# Designing a nanobody against a PadR family regulator

This site poses a problem of mixed chemistry. The target, a PadR family transcriptional regulator from Cyanophyceae (possibly just one domain of it), presents helices and short loops in which nonpolar side chains sit beside polar groups. A binder has to cover the nonpolar surface while replacing the hydrogen bonds it takes from water.

All structures and outcomes here are computed predictions, assessed at the interface, and none is measured.

Target sequence: MALSHAILAAINDCPCSGYDLAKRFDGSVGFFWNATHQQIYRELTKLEEQSQLDARLVQQEHRPDKKIYTLTSKGEETLRSWIE

Starting nanobody (VHH): QVKLEESGGGSVQAGGSLRLSCAASGHISLNAAAGWFRQVPGKEREGVARIFTGEGSTWYADSVRDRFTISQDNAKNTVYLQMNSLKLEDTAIYYCTLLYIDSIGKITLDNVWGQGTQVTVSS

The predicted pose of the binder on its target:
Amino acid sequence: MALSHAILAAINDCPCSGYDLAKRFDGSVGFFWNATHQQIYRELTKLEEQSQLDARLVQQEHRPDKKIYTLTSKGEETLRSWIE
Amino acid sequence: QVKLEESGGGSVQAGGSLRLSCAASGHISLNAAAGWFRQVPGKEREGVARIFTGEGSTWYADSVRDRFTISQDNAKNTVYLQMNSLKLEDTAIYYCTLLYIDSIGKITLDNVWGQGTQVTVSS
Repeated sequence: MALSHAILAAINDCPCSGYDLAKRFDGSVGFFWNATHQQIYRELTKLEEQSQLDARLVQQEHRPDKKIYTLTSKGEETLRSWIE
Repeated sequence: QVKLEESGGGSVQAGGSLRLSCAASGHISLNAAAGWFRQVPGKEREGVARIFTGEGSTWYADSVRDRFTISQDNAKNTVYLQMNSLKLEDTAIYYCTLLYIDSIGKITLDNVWGQGTQVTVSS
């Protein structure tokens, strides 16, 4: 199973930033893929380019804008076909 | 709720073999992966082996490659770790985990842990 499937499942559960997602992968979920934070960010970019994720910029006071990821219909179909 | 029961741990002389079992009970929505960790007190946990349940692909830590074999019996809802040519450094508490996708209401990634079973290798 690819890291992309784990990312899609995690975002399906809770739309979140790359930072929040990386924190989730610091726990036991990351063991199955041995994913680094850098690999997670690269995979998020790839999934967005493939139209499996949408990203929304959220403005923050005195801080860089924050990306929040959600699944597209295509991302949901990818996740569903993996479960089947 | 899925519960895990580990068995097969114990004491063995170096060069010996043990087979760990991890039986899952309760309702299982979907498994995505099963695996074993180990931990020596005072050290970080180490991933030992995992199997992706759908395609059967496996991964092993370098320290156990060619000595340990992970397998799954889907009919019995059980994961095994066959440990051969055991070394002193294999002494640890071994934990089973299942990573599954809960399909009740929505799809999510989650995992469940066993209580751990002690493996002690002596010279």

Numbering runs sequentially along each chain, without an antibody numbering scheme. Each step applies a script's changes to the baseline, the best binder so far. Changes always refer to binder residues. The starting design is the first baseline, and the prediction cannot place it reliably on the target.

## The binder's three CDR loops

For the binder carrying G35T+F52I+T108I, predicted association with the target is disfavored relative to the baseline. Each CDR gains a branched side chain, but neither design docks convincingly, so contacts cannot explain the difference.

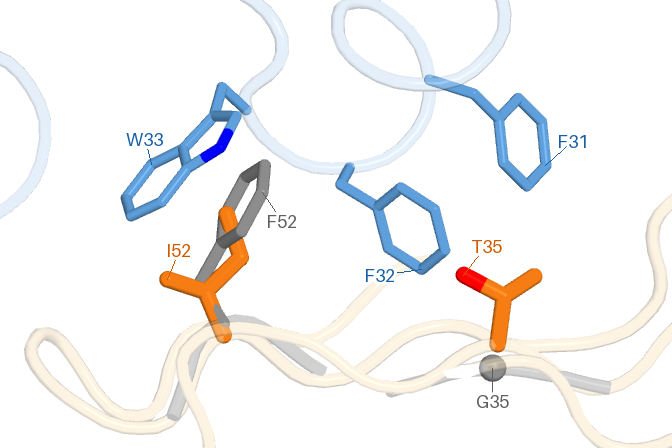
G35T and F52I near target Phe31, Phe32 and Trp33, with the old binder laid onto the new pose (old side chains gray, new ones orange, target residues blue). Dashes in these pictures mark polar contacts in a single prediction; the text counts only contacts that most of the models share.

When A34L+G35Y is introduced, modelled binding declines. Two small CDR1 residues become bulky, and the binder's position remains uncertain.

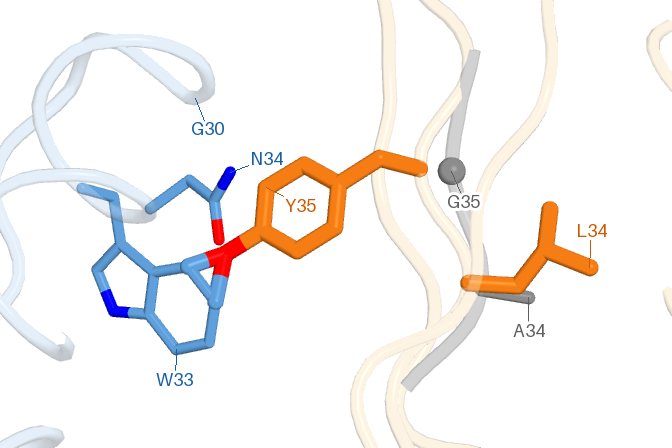
A34L and G35Y near target Gly30, Trp33 and Asn34, with the old binder laid onto the new pose.

Given R50Q+F52S, predicted binding drops. CDR2 trades a positive charge and an aromatic ring for neutral polar groups, still without a dependable placement.

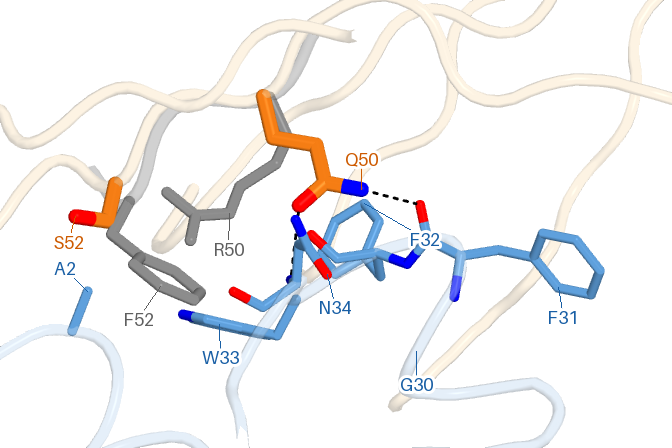
R50Q and F52S near target Phe31, Phe32, Trp33 and Asn34, with the old binder overlaid on the new pose.

As far as computed binding goes, F52G+K106R is detrimental. It removes a CDR2 side chain and keeps a positive charge in CDR3, but yields no trustworthy contacts to interpret.

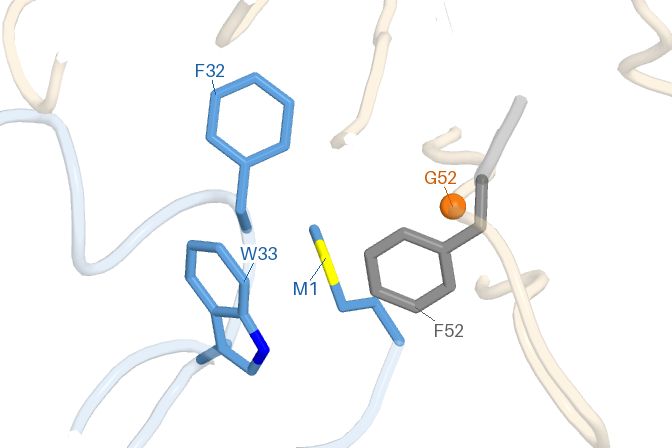
F52G beside target Met1, Phe32 and Trp33.

It would seem that F52V+K106L leaves predicted affinity lower. Making both positions aliphatic does not settle the binder onto the target.

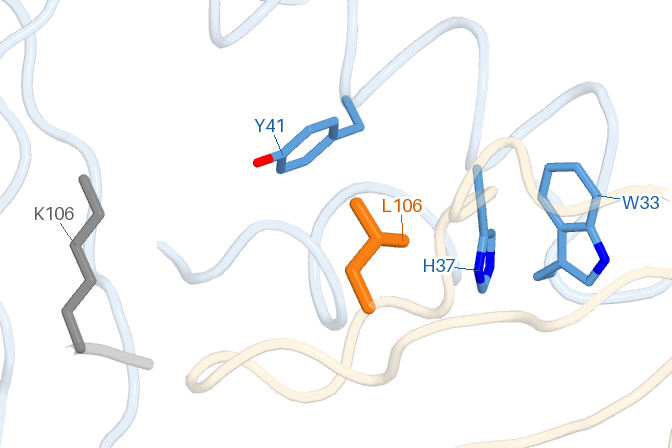
K106L near target Trp33, His37 and Tyr41, with the old binder laid onto the new pose.

With R50L+E55Q, affinity is expected to decrease. CDR2 loses two opposite charges, and the docking stays unresolved.

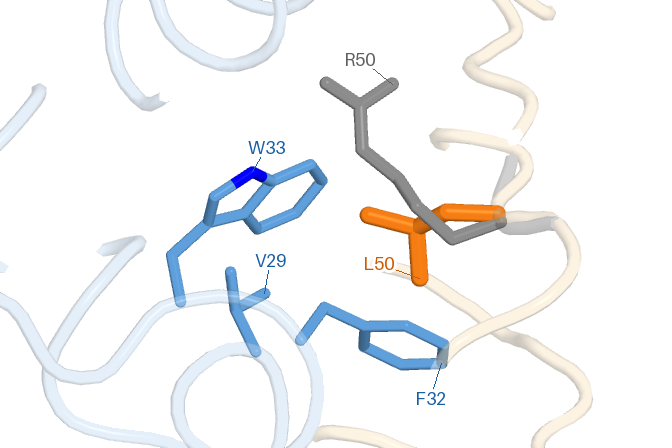
R50L near target Val29, Phe32 and Trp33, with the old binder overlaid on the new pose.

For the binder carrying G35R+L109I, modelled association is less favorable than the baseline's. CDR1 gains a long, charged side chain and CDR3 swaps one aliphatic shape for another. The placement is again too uncertain to suggest a reason, and the starting design remains the baseline.

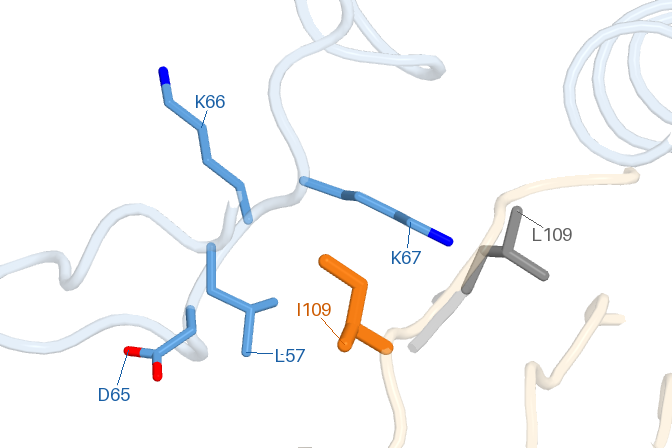
L109I near target Leu57, Asp65, Lys66 and Lys67, with the old binder laid onto the new pose.

## The target's Phe32 patch and the helix bearing Trp82

When T97N+I101V is introduced, predicted binding improves, and the pair enters the baseline. The binder now has a credible position. Its Asn97, at the base of CDR3, lies against the ring of target Phe32, while its Val101 meets target Trp82 and Ile83.

A branched hydrocarbon suits those nonpolar neighbors, and asparagine's flat amide can rest against a ring. With no reliable earlier structure to compare, however, the gain cannot be assigned to either change.

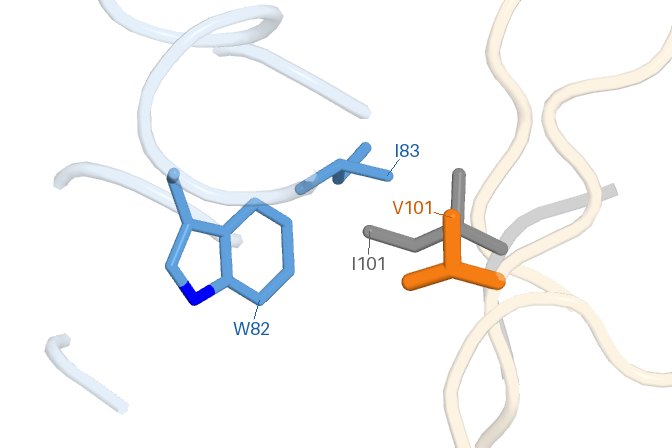
I101V beside target Trp82 and Ile83.

Given L30V+K106N+I107D, computed binding drops sharply and the binder loses its defined position. In the baseline, binder Leu30 touches target Trp82, and binder Lys106 lies along target Asn12 and Asp13, hydrogen bonding to their backbone. Binder Ile107 makes a backbone hydrogen bond to target Asn12 and rests its side chain on target Leu79, Arg80 and Ile83.

Aspartate would bring a charge into that largely nonpolar patch, and asparagine lacks lysine's reach. Both are plausible costs, though the shortened residue 30 may also contribute.

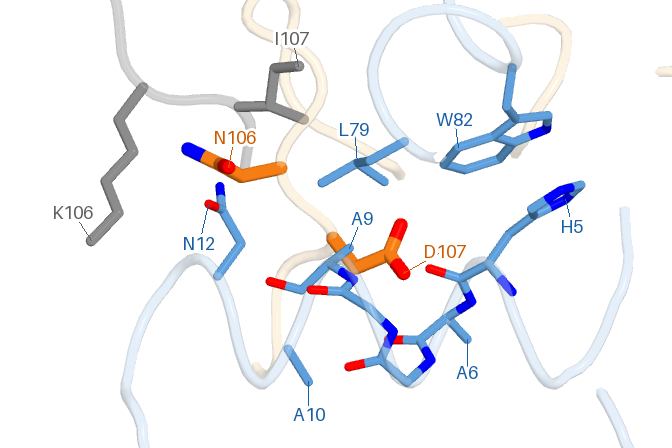
K106N and I107D near target Ala9, Asn12, Leu79 and Trp82, with the variant laid onto the earlier design's pose.

As far as predicted binding goes, A33L+V101I+N111L is beneficial, and all three changes are carried forward. Where binder Ala33 reached only target Phe32, leucine also reaches Met1 and Trp33. Restoring isoleucine at binder position 101 keeps target Trp82 and Ile83 and adds Met1, His5 and Ala9. Binder Leu111 gives up asparagine's hydrogen bond to target Ser28 and only grazes Ser28 and Val29.

Elsewhere, binder Asn31, Leu99 and Ser103 pick up target Trp82, Val29 and Ile83, respectively. Binder Ala32 loses its contact with target Met1, and binder Glu55 its hydrogen bond to that residue's backbone. Broader nonpolar coverage probably outweighs these losses. The return of Ile101 also suggests that valine was not essential to the earlier gain.

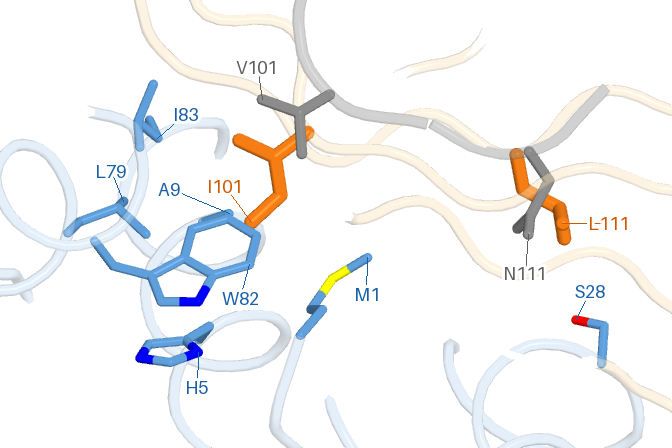
V101I and N111L with target Met1, His5, Ala9, Ser28, Trp82 and Ile83.

## CDR2 at the target's N terminus and Phe31 to Asn34

It would seem that R50G+Y100L leaves modelled affinity far lower, and the complex is no longer well defined. Binder Arg50 had lain across target Phe31 and Phe32 and hydrogen bonded to the Phe32 backbone. Glycine can supply neither that surface nor that side-chain bond. Binder Tyr100 only brushed target Met1, which makes arginine the more obvious loss, but the tyrosine could be helping to shape CDR3.

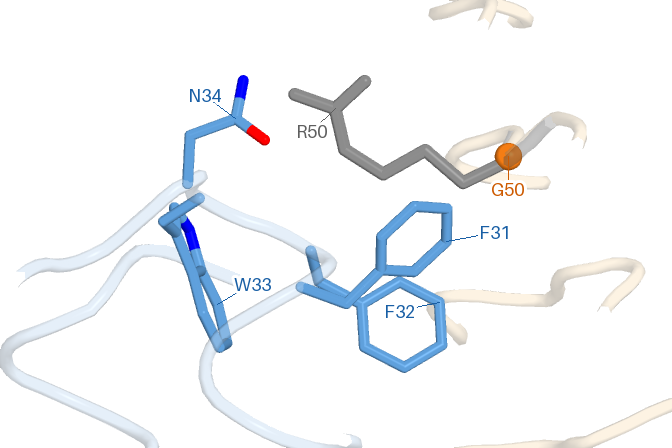
R50G near target Phe31, Phe32, Trp33 and Asn34, with the variant laid onto the earlier design's pose.

With F52D+D102S+D110K, affinity is expected to increase, and this variant becomes the baseline. Binder residue 52 exchanges ring contact with target Trp33 for a hydrogen bond to the backbone of Met1, a suitable role for a small carboxylate. Binder Arg50 adds hydrogen bonds to the target's Phe31 backbone and to Asn34, and binder Lys106 lies more closely against target Asn12.

Binder positions 102 and 110 have no persistent target contact before or after. The richer hydrogen bonding around CDR2 may explain the gain, although removing two negative charges from CDR3 could matter too.

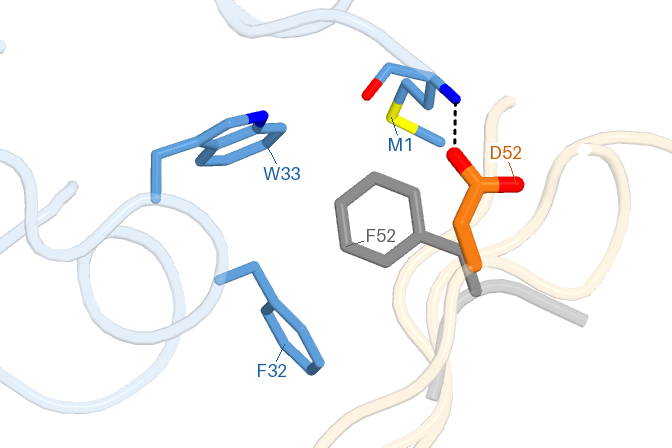
F52D beside target Met1, Phe32 and Trp33.

## CDR3 along the target's Asn12 helix and its neighbors

For the binder carrying N97E+K106Y, predicted association is strongly disfavored relative to the baseline. Binder Glu97 touches target Ser28 instead of Phe32, perhaps because a carboxylate is a poor partner for an aromatic face. Binder Tyr106 holds none of lysine's contacts or backbone hydrogen bonds at target Asn12 and Asp13. A flexible, positive side chain probably fits this polar edge better than a rigid ring.

Binder Trp59 also leaves target Asn34, and binder Ser103 leaves Ile83, so the disturbance extends beyond the changed positions.

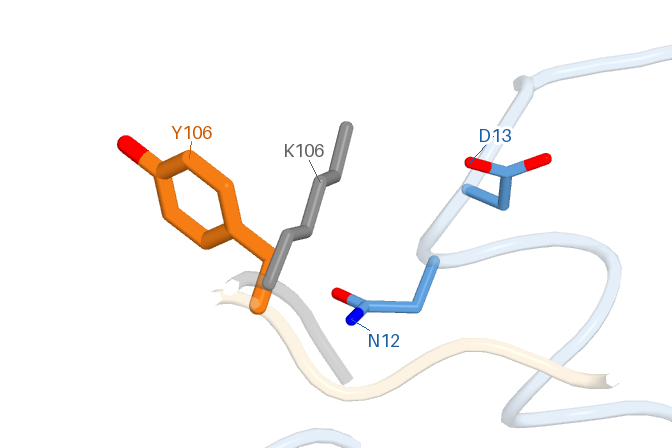
K106Y near target Asn12 and Asp13.

When S29P+T108S is introduced, modelled binding improves, and both changes join the baseline. Binder residue 29 makes no lasting target contact as serine or proline, and residue 108 touches target Asp13 as either threonine or serine. The contacts do not explain the gain. Proline might stiffen CDR1, but that is conjecture.

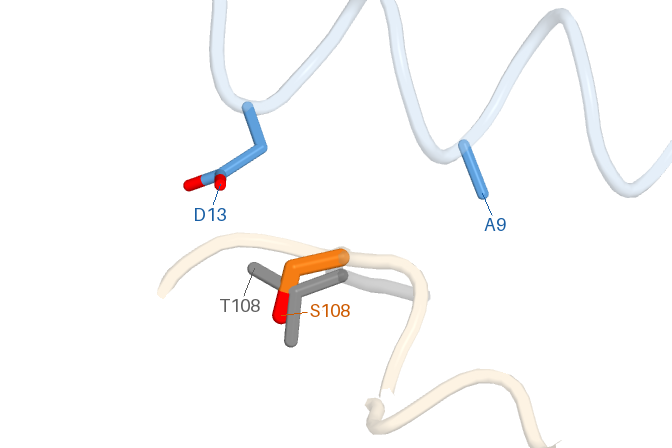
T108S beside target Ala9 and Asp13.

Given S103L+L111F, predicted binding drops steeply. Binder Phe111 sits firmly on target Ser28, Val29 and Phe32, which leucine only skimmed, and binder Leu103 touches target Ile83 as serine did. However, binder Ile107 loses Ile83, and binder Arg50 loses its hydrogen bond to target Asn34. The added bulk may gain local contact by displacing better interactions.

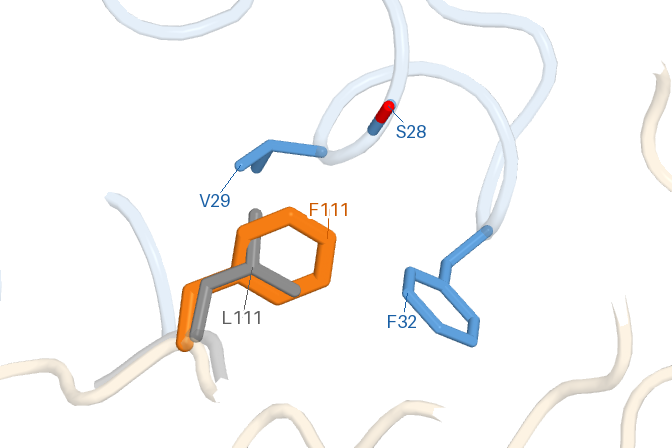
L111F beside target Ser28, Val29 and Phe32.

As far as computed binding goes, R50V+L109F+L111H is highly detrimental. Binder Val50 still touches target Phe31 and Phe32 but makes none of arginine's hydrogen bonds. Binder Leu109 had fitted among target Ala6, Ala9, Ala10 and Phe25. Phenylalanine keeps Ala6 and Ala9 but trades the rest for Val29, suggesting that a flat ring fits this spot less well.

Binder His111 remains peripheral and loses leucine's faint contact with target Phe32. The three changes cannot be weighed separately.

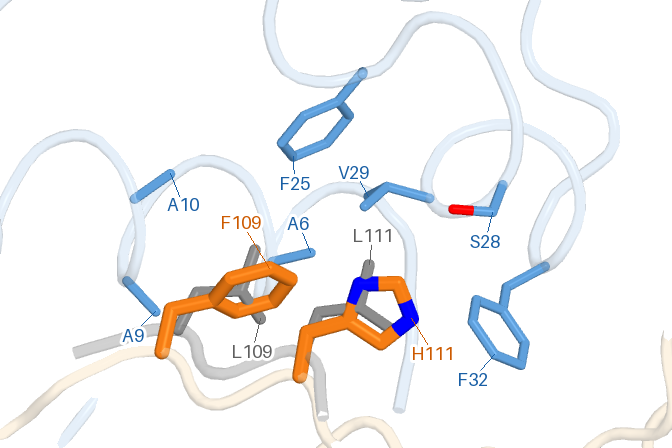
L109F and L111H with target Ala6, Ala9, Ala10, Phe25, Ser28, Val29 and Phe32.

It would seem that N97H+I107V leaves predicted affinity much lower. Binder His97 still meets target Phe32. Binder Val107 keeps the backbone hydrogen bond to target Asn12 and the contacts with Leu79 and Ile83, but falls short of Arg80. The bond between binder Arg50 and target Asn34 also disappears. These modest losses may only partly account for so large a decline.

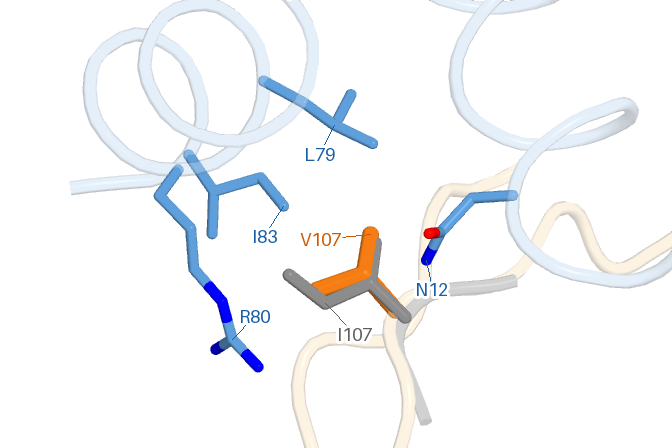
I107V beside target Asn12, Leu79, Arg80 and Ile83.

With R50L+S103L+K106L, affinity is expected to decrease greatly. Binder Leu50 covers target Phe31 and Phe32 without arginine's hydrogen bonds. Binder Leu106 touches target Asn12 but loses lysine's bond to that backbone and its contact with Asp13. Hydrocarbon alone appears insufficient at these positions.

Binder Leu103 keeps target Ile83 while binder Ile107 loses it. The same happened in the other step containing S103L, which suggests that the two side chains compete for space.

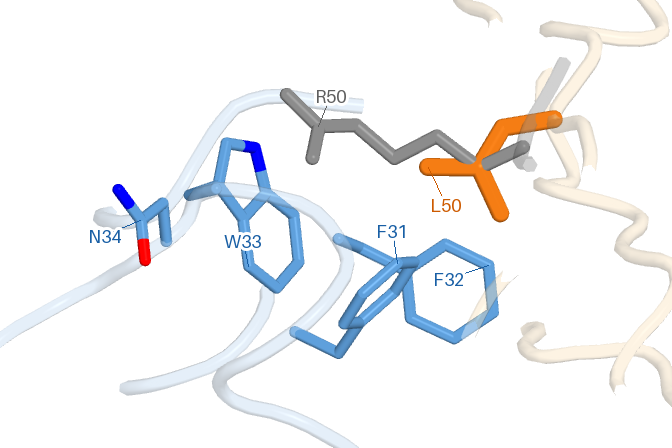
R50L beside target Phe31, Phe32, Trp33 and Asn34.

For the binder carrying Y100E+I107V, modelled association is far less favorable than the baseline's. Binder Glu100, like tyrosine, only brushes target Met1. Binder Val107 again misses target Arg80, and binder Arg50 again loses its bond to target Asn34.

Binder Leu99 gains contact with target Met1 and binder Lys106 bonds to the target's Asp13 backbone, but these do not compensate. Both valine variants point to a need for isoleucine's reach, though neither tests it alone.

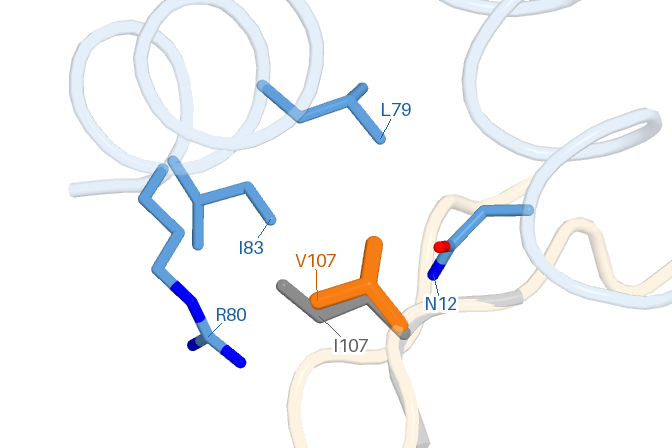
I107V with target Asn12, Leu79, Arg80 and Ile83.

## The assembled interface

The best design is the baseline reached with S29P+T108S. Relative to the start, it carries S29P+A33L+F52D+T97N+D102S+T108S+D110K+N111L. Its predicted binding is far better than the starting design's, and its interface is modelled with confidence.

Best design: QVKLEESGGGSVQAGGSLRLSCAASGHIPLNALAGWFRQVPGKEREGVARIDTGEGSTWYADSVRDRFTISQDNAKNTVYLQMNSLKLEDTAIYYCNLLYISSIGKISLKLVWGQGTQVTVSS

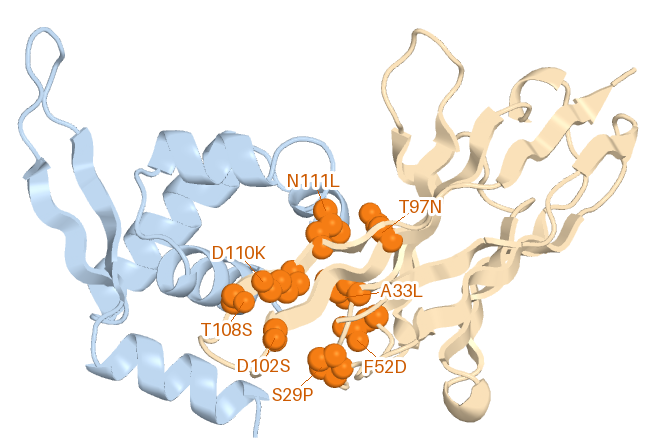
The whole final complex, with the target pale blue, the binder pale orange and side chains that differ from the start as orange spheres.

## What this target wants from a binder

The predictions favor aliphatic side chains on the target's nonpolar helical surfaces, though every step combines changes, so single-position preferences remain inferences. Binder Ile101 bridges target Met1, His5, Ala9, Trp82 and Ile83. Binder Ile107 covers target Leu79, Arg80 and Ile83 while its backbone bonds to Asn12, and binder Leu109 fits against the target's alanines and Phe25.

Around the target's Phe31, Phe32 and Trp33, the models favor a mixed surface. Binder Leu33 and Leu99 supply hydrocarbon, Asn97 a neutral amide, and Phe37 and Trp59 aromatic rings. Binder Trp113 rests on target Ser28 nearby.

At the polar edges, they favor side chains that can hydrogen bond to the target's backbone: binder Arg50 at Phe31 and Phe32 (also reaching Asn34), Asp52 at Met1, and Lys106 at Asn12. Small serines suit binder positions 103 and 108.

The predictions argue against replacing binder Arg50 or Lys106 with nonpolar residues, shortening or charging Ile107, enlarging Ser103, and putting rings at 109 or 111. Binder Asn97 and Tyr100 are also best kept, even though the tyrosine hardly meets the target.